A phenylalanine sits in a loop of this glutaredoxin-like protein from Erysiphaceae, flanked by two acidic residues. Facing it is an 84-residue helical minibinder.

Target: MIHSVQRSIHSIRITLFTRVNCSLCVDAKKTLAEVQKIRPFEYREINVMDPESKDWRDIYEFDTPVECAKLSSHAQKLMHRFKSQDVVAKMVLVETKAG

Starting binder: SKADEEEAARIARSLMYALSFGDPEHARESAARRLKALRRVAKKVSRSVLRRDVRAQIEVIRKRWSPGNEVAQSVIRELEEIIQ

Here is the predicted structure of the unmutated complex.
């Protein structure tokens, strides 16, 4: 139970833009799972090839995986190849700007 | 085919998303992936349709990015090569 309000209890939303048959996307999911063990975030996954995702397909089809870390109105993006330290750095940056 | 023509136009229009990355290196990498895809589909599209759609996109890029933006200028040069 949380007894005090702290800005650190707000979770970043990380949206991972993926497509099928994407080995880099598999790697990205593993990377995000590792980071989530040590730093909380809300995870959302969007398949850019879904018919409902036409706008996302136009933007990201060629750059998947794309990771967008967002808190409030602030966002930071990683694309294609990234590691746990890159994910953490972007999370820290978005927290700093929102804070 | 008509599907190929629409795909080529879609890929050409998508180059603006690559150029919208703040980091020039990521912009170059994204643009390179899109230009490669465009070259592949361009082989299946009539030259007149390809030229029309690619020239339109070149003008969009020229209006949105300054002549000093080297990634944008490189993309324009590659698009001109594709429609030669």

All structures and binding outcomes here are computed, not measured. Mutations are always in the binder, and each round is compared with the baseline, the best design so far.

## Round 1

The binder's Phe21 rests on target Met79, Ser30 hydrogen-bonds to Asp63, and Arg34 touches Phe62 while bonding to Asp63 and the Ile59 backbone. What's the verdict on F21I/S30H/R34M?

Prediction: Unfavorable, with much weaker binding. No reliable pose emerges. Methionine cannot reproduce arginine's salt bridge, which may contribute.

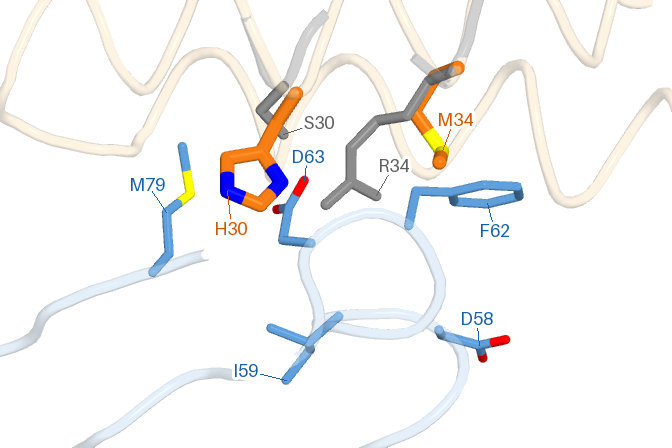
R34M and S30H overlaid on the baseline pose near target Phe62 and Asp63, with old side chains gray, new ones orange and target residues blue. Only one of the repeated predictions is pictured each time, with dashes for its possible hydrogen bonds; a bond that most other predictions lack is treated as absent in the text.

## Round 2

The binder's Arg10 forms salt bridges with target Asp58 and Glu61, as Arg34 does with Asp63. Would skipping R10Y/R34H mean missing a better binder?

Prediction: No, binding declines sharply. Docking is uncertain, plausibly because two positive charges facing an acidic surface are gone.

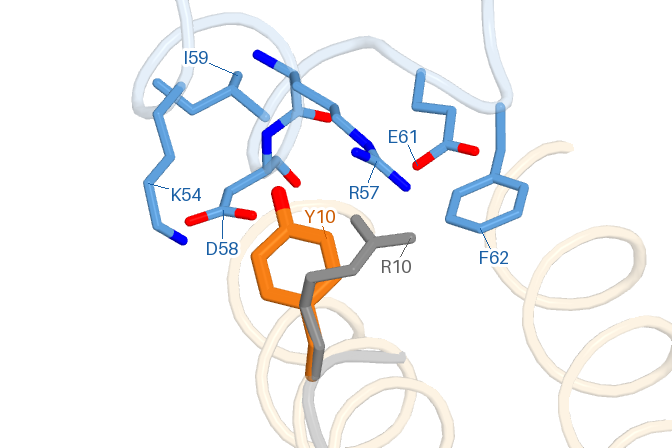
R10Y overlaid on the baseline pose near target Asp58 and Glu61.

## Round 3

Along Arg10's helix, Ser14 grazes target Asp58 and Phe62, and Tyr17 lies against Asp58 and Ile59. Is binding lower or higher after R10K/S14D/Y17L?

Prediction: Far lower, with no dependable pose. Lysine keeps the charge, but the new aspartate may repel target Asp58.

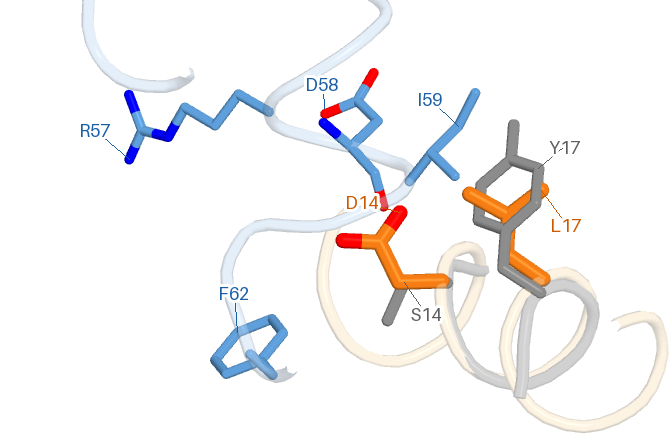
Y17L and S14D overlaid on the baseline pose near target Asp58 and Ile59.

## Round 4

The binder's Arg10 and Tyr17 both contact target Asp58. Does binding rise after R10E/Y17S?

Prediction: No, it falls steeply. The complex is unresolved. Glutamate probably turns attraction into repulsion, and serine offers target Ile59 little surface.

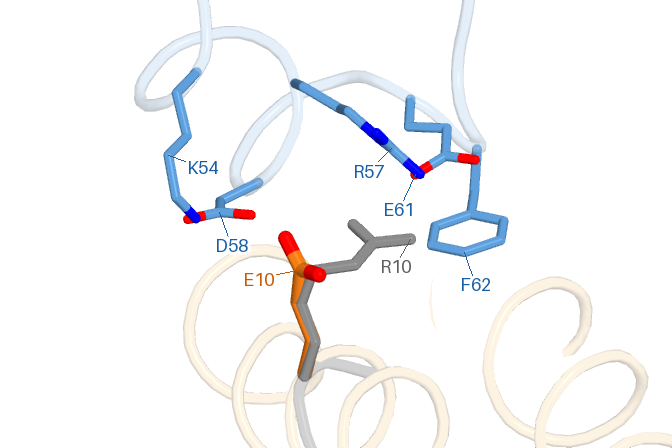
R10E overlaid on the baseline pose near target Asp58 and Glu61.

## Round 5

The binder's Tyr17 covers target Ile59, while Ala37, in the second helix, meets Phe62. What does Y17F/A37L do to engagement?

Prediction: Probably much weaker engagement. The binder finds no convincing placement. Leucine may crowd Phe62, though the lost tyrosine hydroxyl could also matter.

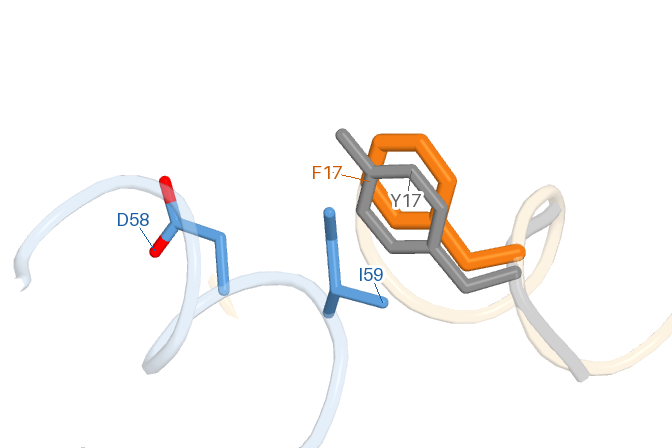
Y17F overlaid on the baseline pose near target Asp58 and Ile59.

## Round 6

The binder's loop residue Phe21 touches target Met79, and Arg34 pairs with Asp63. How does F21Y/R34Y affect recognition?

Prediction: Recognition suffers greatly, leaving the pose uncertain. Three different Arg34 replacements now accompany large losses, suggesting its charge and hydrogen bonding matter, although none comes alone.

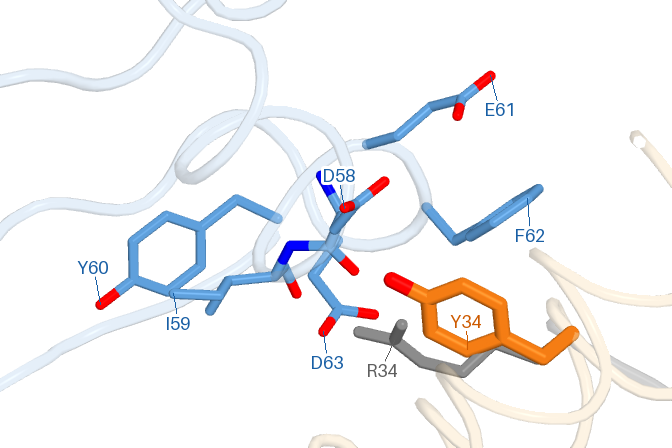
R34Y overlaid on the baseline pose near target Ile59, Phe62 and Asp63.

## Round 7

The binder's Arg10 reaches target Asp58 and Glu61, and Phe21 leans on Met79. What's the verdict on R10L/F21L?

Prediction: Unfavorable, with far weaker binding and no trustworthy pose. Leucine forms no salt bridges and offers less surface than phenylalanine, so either mutation could be responsible.

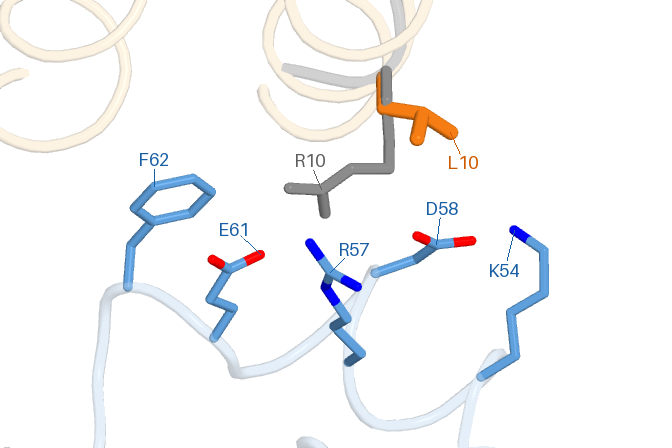
R10L overlaid on the baseline pose near target Asp58 and Glu61.

## Round 8

The binder's Tyr17 contacts target Asp58 and Ile59. Arg33 bonds to Asp63 and the Phe62 backbone, and presses against Phe62 and His80. Would skipping Y17I/R33K mean missing a better binder?

Prediction: Yes, it binds better and becomes the baseline. Ile17 retains only Ile59, and Lys33 only Phe62. The binder's Phe21, His26 and Glu29 gain target Tyr60, Leu78 and His80 respectively, while Arg10 loses Asp58 and Ile11 loses its packing with Phe62. The binder may be settling differently, but neither mutation can take sole credit.

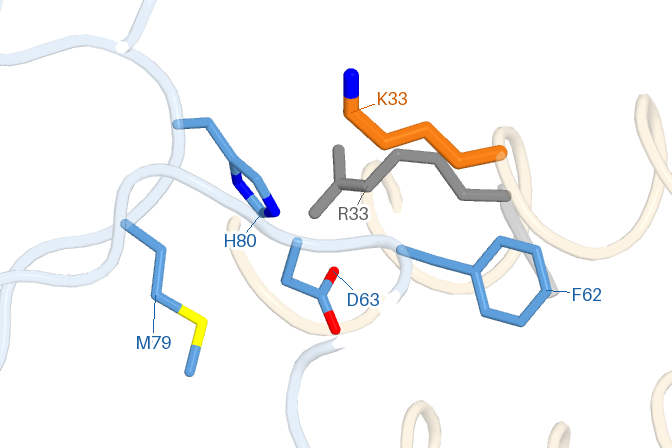
R33K near target Phe62, Asp63 and His80.

## Round 9

The binder's Phe21 now touches target Tyr60, Asp63 and Met79, while Pro67, in a binder loop, has no stable contact. Is binding lower or higher after F21W/P67E?

Prediction: Much lower, with no reliable pose. Tryptophan's larger ring may be awkward to fit, though the proline change could contribute.

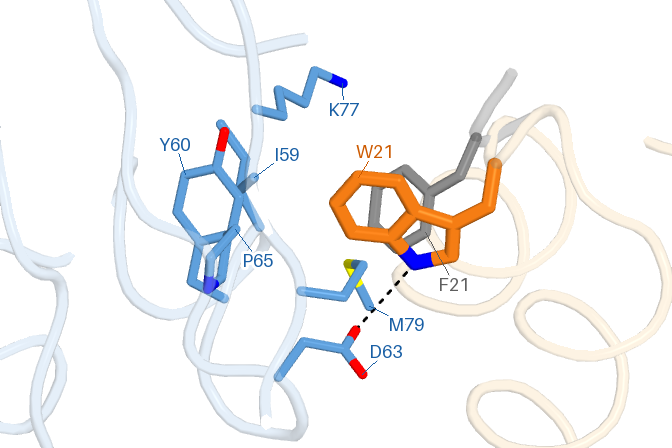
F21W near target Tyr60, Asp63 and Met79.

## Round 10

The binder's His26 lies against target Leu78 and Met79, and Lys33 against Phe62. Does binding rise after H26D/K33R?

Prediction: Yes, it rises, and both mutations join the baseline. Asp26 keeps Met79, while Phe21 loses Tyr60. The restored Arg33 contacts Phe62 and His80 and hydrogen-bonds to the backbone of Phe62 and Thr64. Its branched tip may suit this loop better than lysine's single amine, although Asp26 could share the credit.

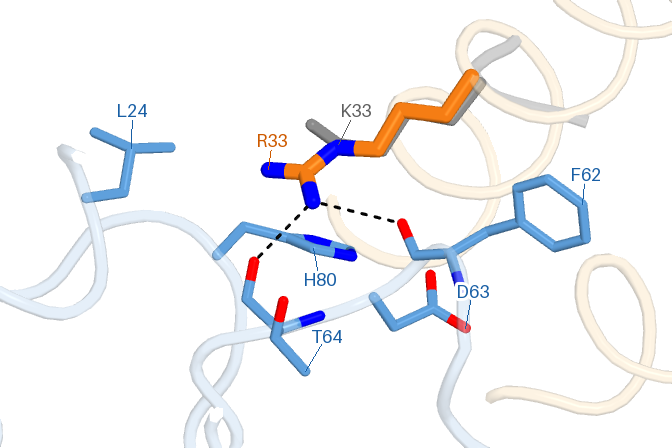
K33R near target Phe62, Thr64 and His80.

## Round 11

The binder's Ser20 has no lasting target contact, while Phe21 touches Asp63 and Met79. What does S20E/F21W do to engagement?

Prediction: Probably weaker engagement. Trp21 hydrogen-bonds to target Asp63 and touches Val66, Lys77 and Met79, while Glu20 finds no steady partner. These added contacts do not explain the decline, though the binder's Arg10 now approaches the like-charged target Arg57.

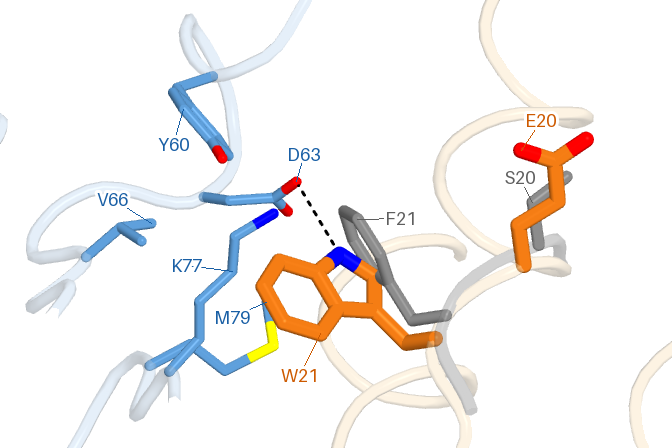
F21W and S20E near target Asp63, Val66, Lys77 and Met79.

## Round 12

The binder's Phe21 and Ser30 both meet target Asp63, the serine through a hydrogen bond. How does F21W/S30I affect recognition?

Prediction: Recognition suffers badly, and docking is uncertain. Isoleucine cannot supply that bond, which may compound a cost from tryptophan.

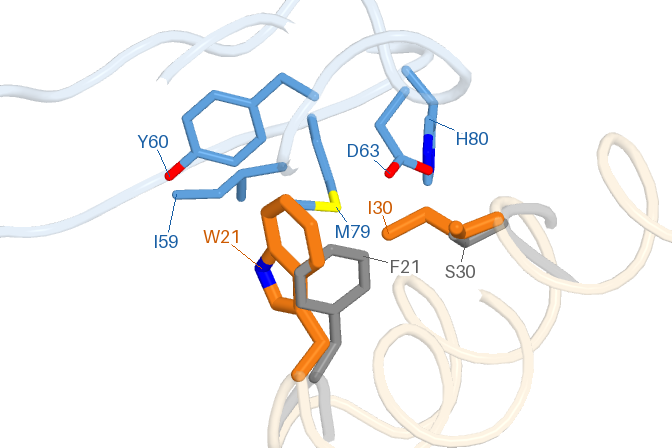
F21W and S30I overlaid on the baseline pose near target Asp63 and Met79.

## Round 13

The binder's Ser48, in the third helix, and loop residues Trp65 and Pro67 make no steady target contact. What's the verdict on S48A/W65F/P67E?

Prediction: Favorable, with stronger binding, so all three enter the baseline. The new residues also lack steady contacts, leaving the gain unexplained at the interface. Alanine favors helices, so an effect on the binder's fold is possible.

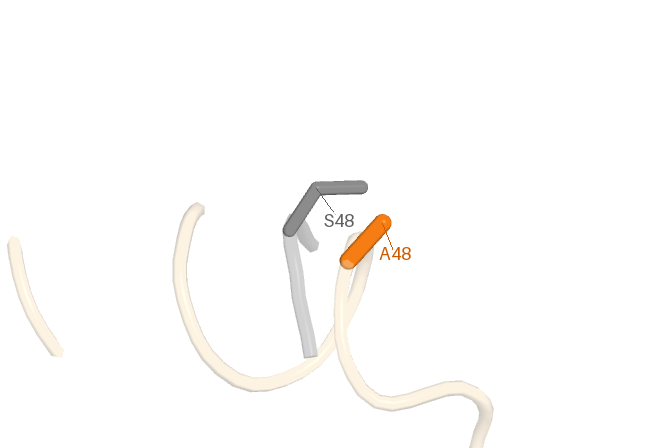
S48A, with no target residue close enough to draw.

## Round 14

The binder's Ile11 brushes target Phe62, Glu29 rests on His80, and Arg33 bonds to the loop backbone. Would skipping I11Y/E29L/R33M mean missing a better binder?

Prediction: No, binding declines sharply, with no credible pose. Methionine lacks the positive charge that arginine and lysine share, one possible cause among three mutations.

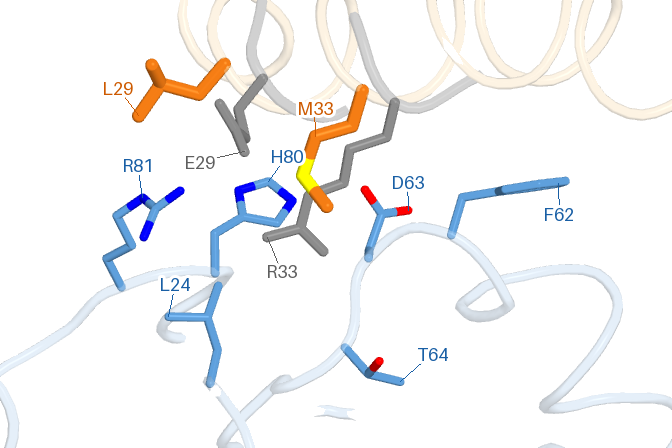
R33M and E29L overlaid on the baseline pose near target Phe62, Thr64 and His80.

## Round 15

The binder's Phe21 and Asp26 both touch target Met79, while Glu80, in the fourth helix, has no stable contact. Is binding lower or higher after F21N/D26G/E80K?

Prediction: Far lower. Asn21 only skims Met79, Gly26 grazes target His80, and Lys80 has no steady partner. Uncovering Met79 is a likely cost, and glycine may loosen the second helix.

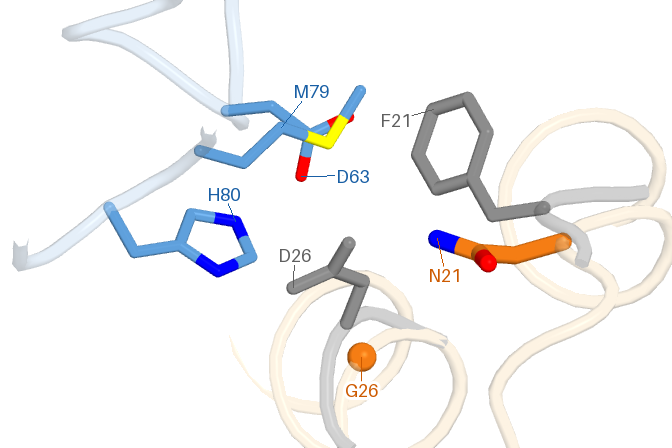
F21N and D26G near target Asp63, Met79 and His80.

## Round 16

The binder's Ile11 lightly touches target Phe62, and Phe21 contacts Asp63 and Met79. Does binding rise after I11L/F21Q?

Prediction: No, it falls. Leu11 sits against Phe62, and the binder's Glu7 no longer crowds the like-charged target Glu61. Gln21 keeps only Met79, so losing the aromatic ring may outweigh those apparent gains.

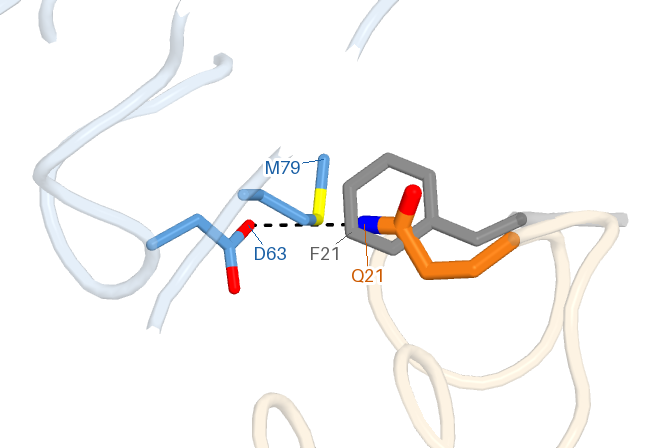
F21Q near target Asp63 and Met79.

## What the target wants

The best design comes from round 13 and carries Y17I/H26D/S48A/W65F/P67E. It is predicted to bind far better than the starting binder, with a confidently modelled interface.

Final binder: SKADEEEAARIARSLMIALSFGDPEDARESAARRLKALRRVAKKVSRAVLRRDVRAQIEVIRKRFSEGNEVAQSVIRELEEIIQ

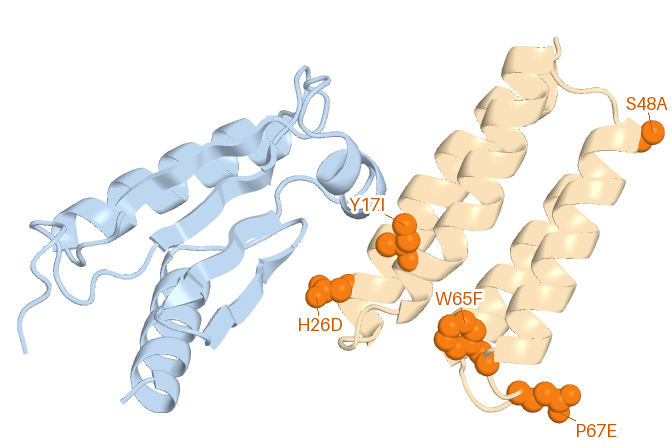
The final complex, with the target pale blue, the binder pale orange and side chains that differ from the start as orange spheres.

The predictions favor surrounding target Phe62 with the binder's Arg33, Arg34 and small Ala37. Both arginines hydrogen-bond to the target backbone. The neighboring acids suit positive or polar partners: binder Arg10 for Glu61, and Arg34 and Ser30 for Asp63. On the flanks, the models favor hydrophobic Ile17 on target Ile59, Phe21 and Asp26 on Met79, and Glu29 on His80.

Because mutations always come in groups, individual preferences remain inferences. The predictions argue against removing the positive charges at binder positions 10, 33 and 34, placing acids beside target Asp58, or adding bulk at binder positions 30 and 37. They also favor keeping Phe21, since every variant replacing it, whether with a larger, smaller or more polar residue, is predicted to bind more weakly.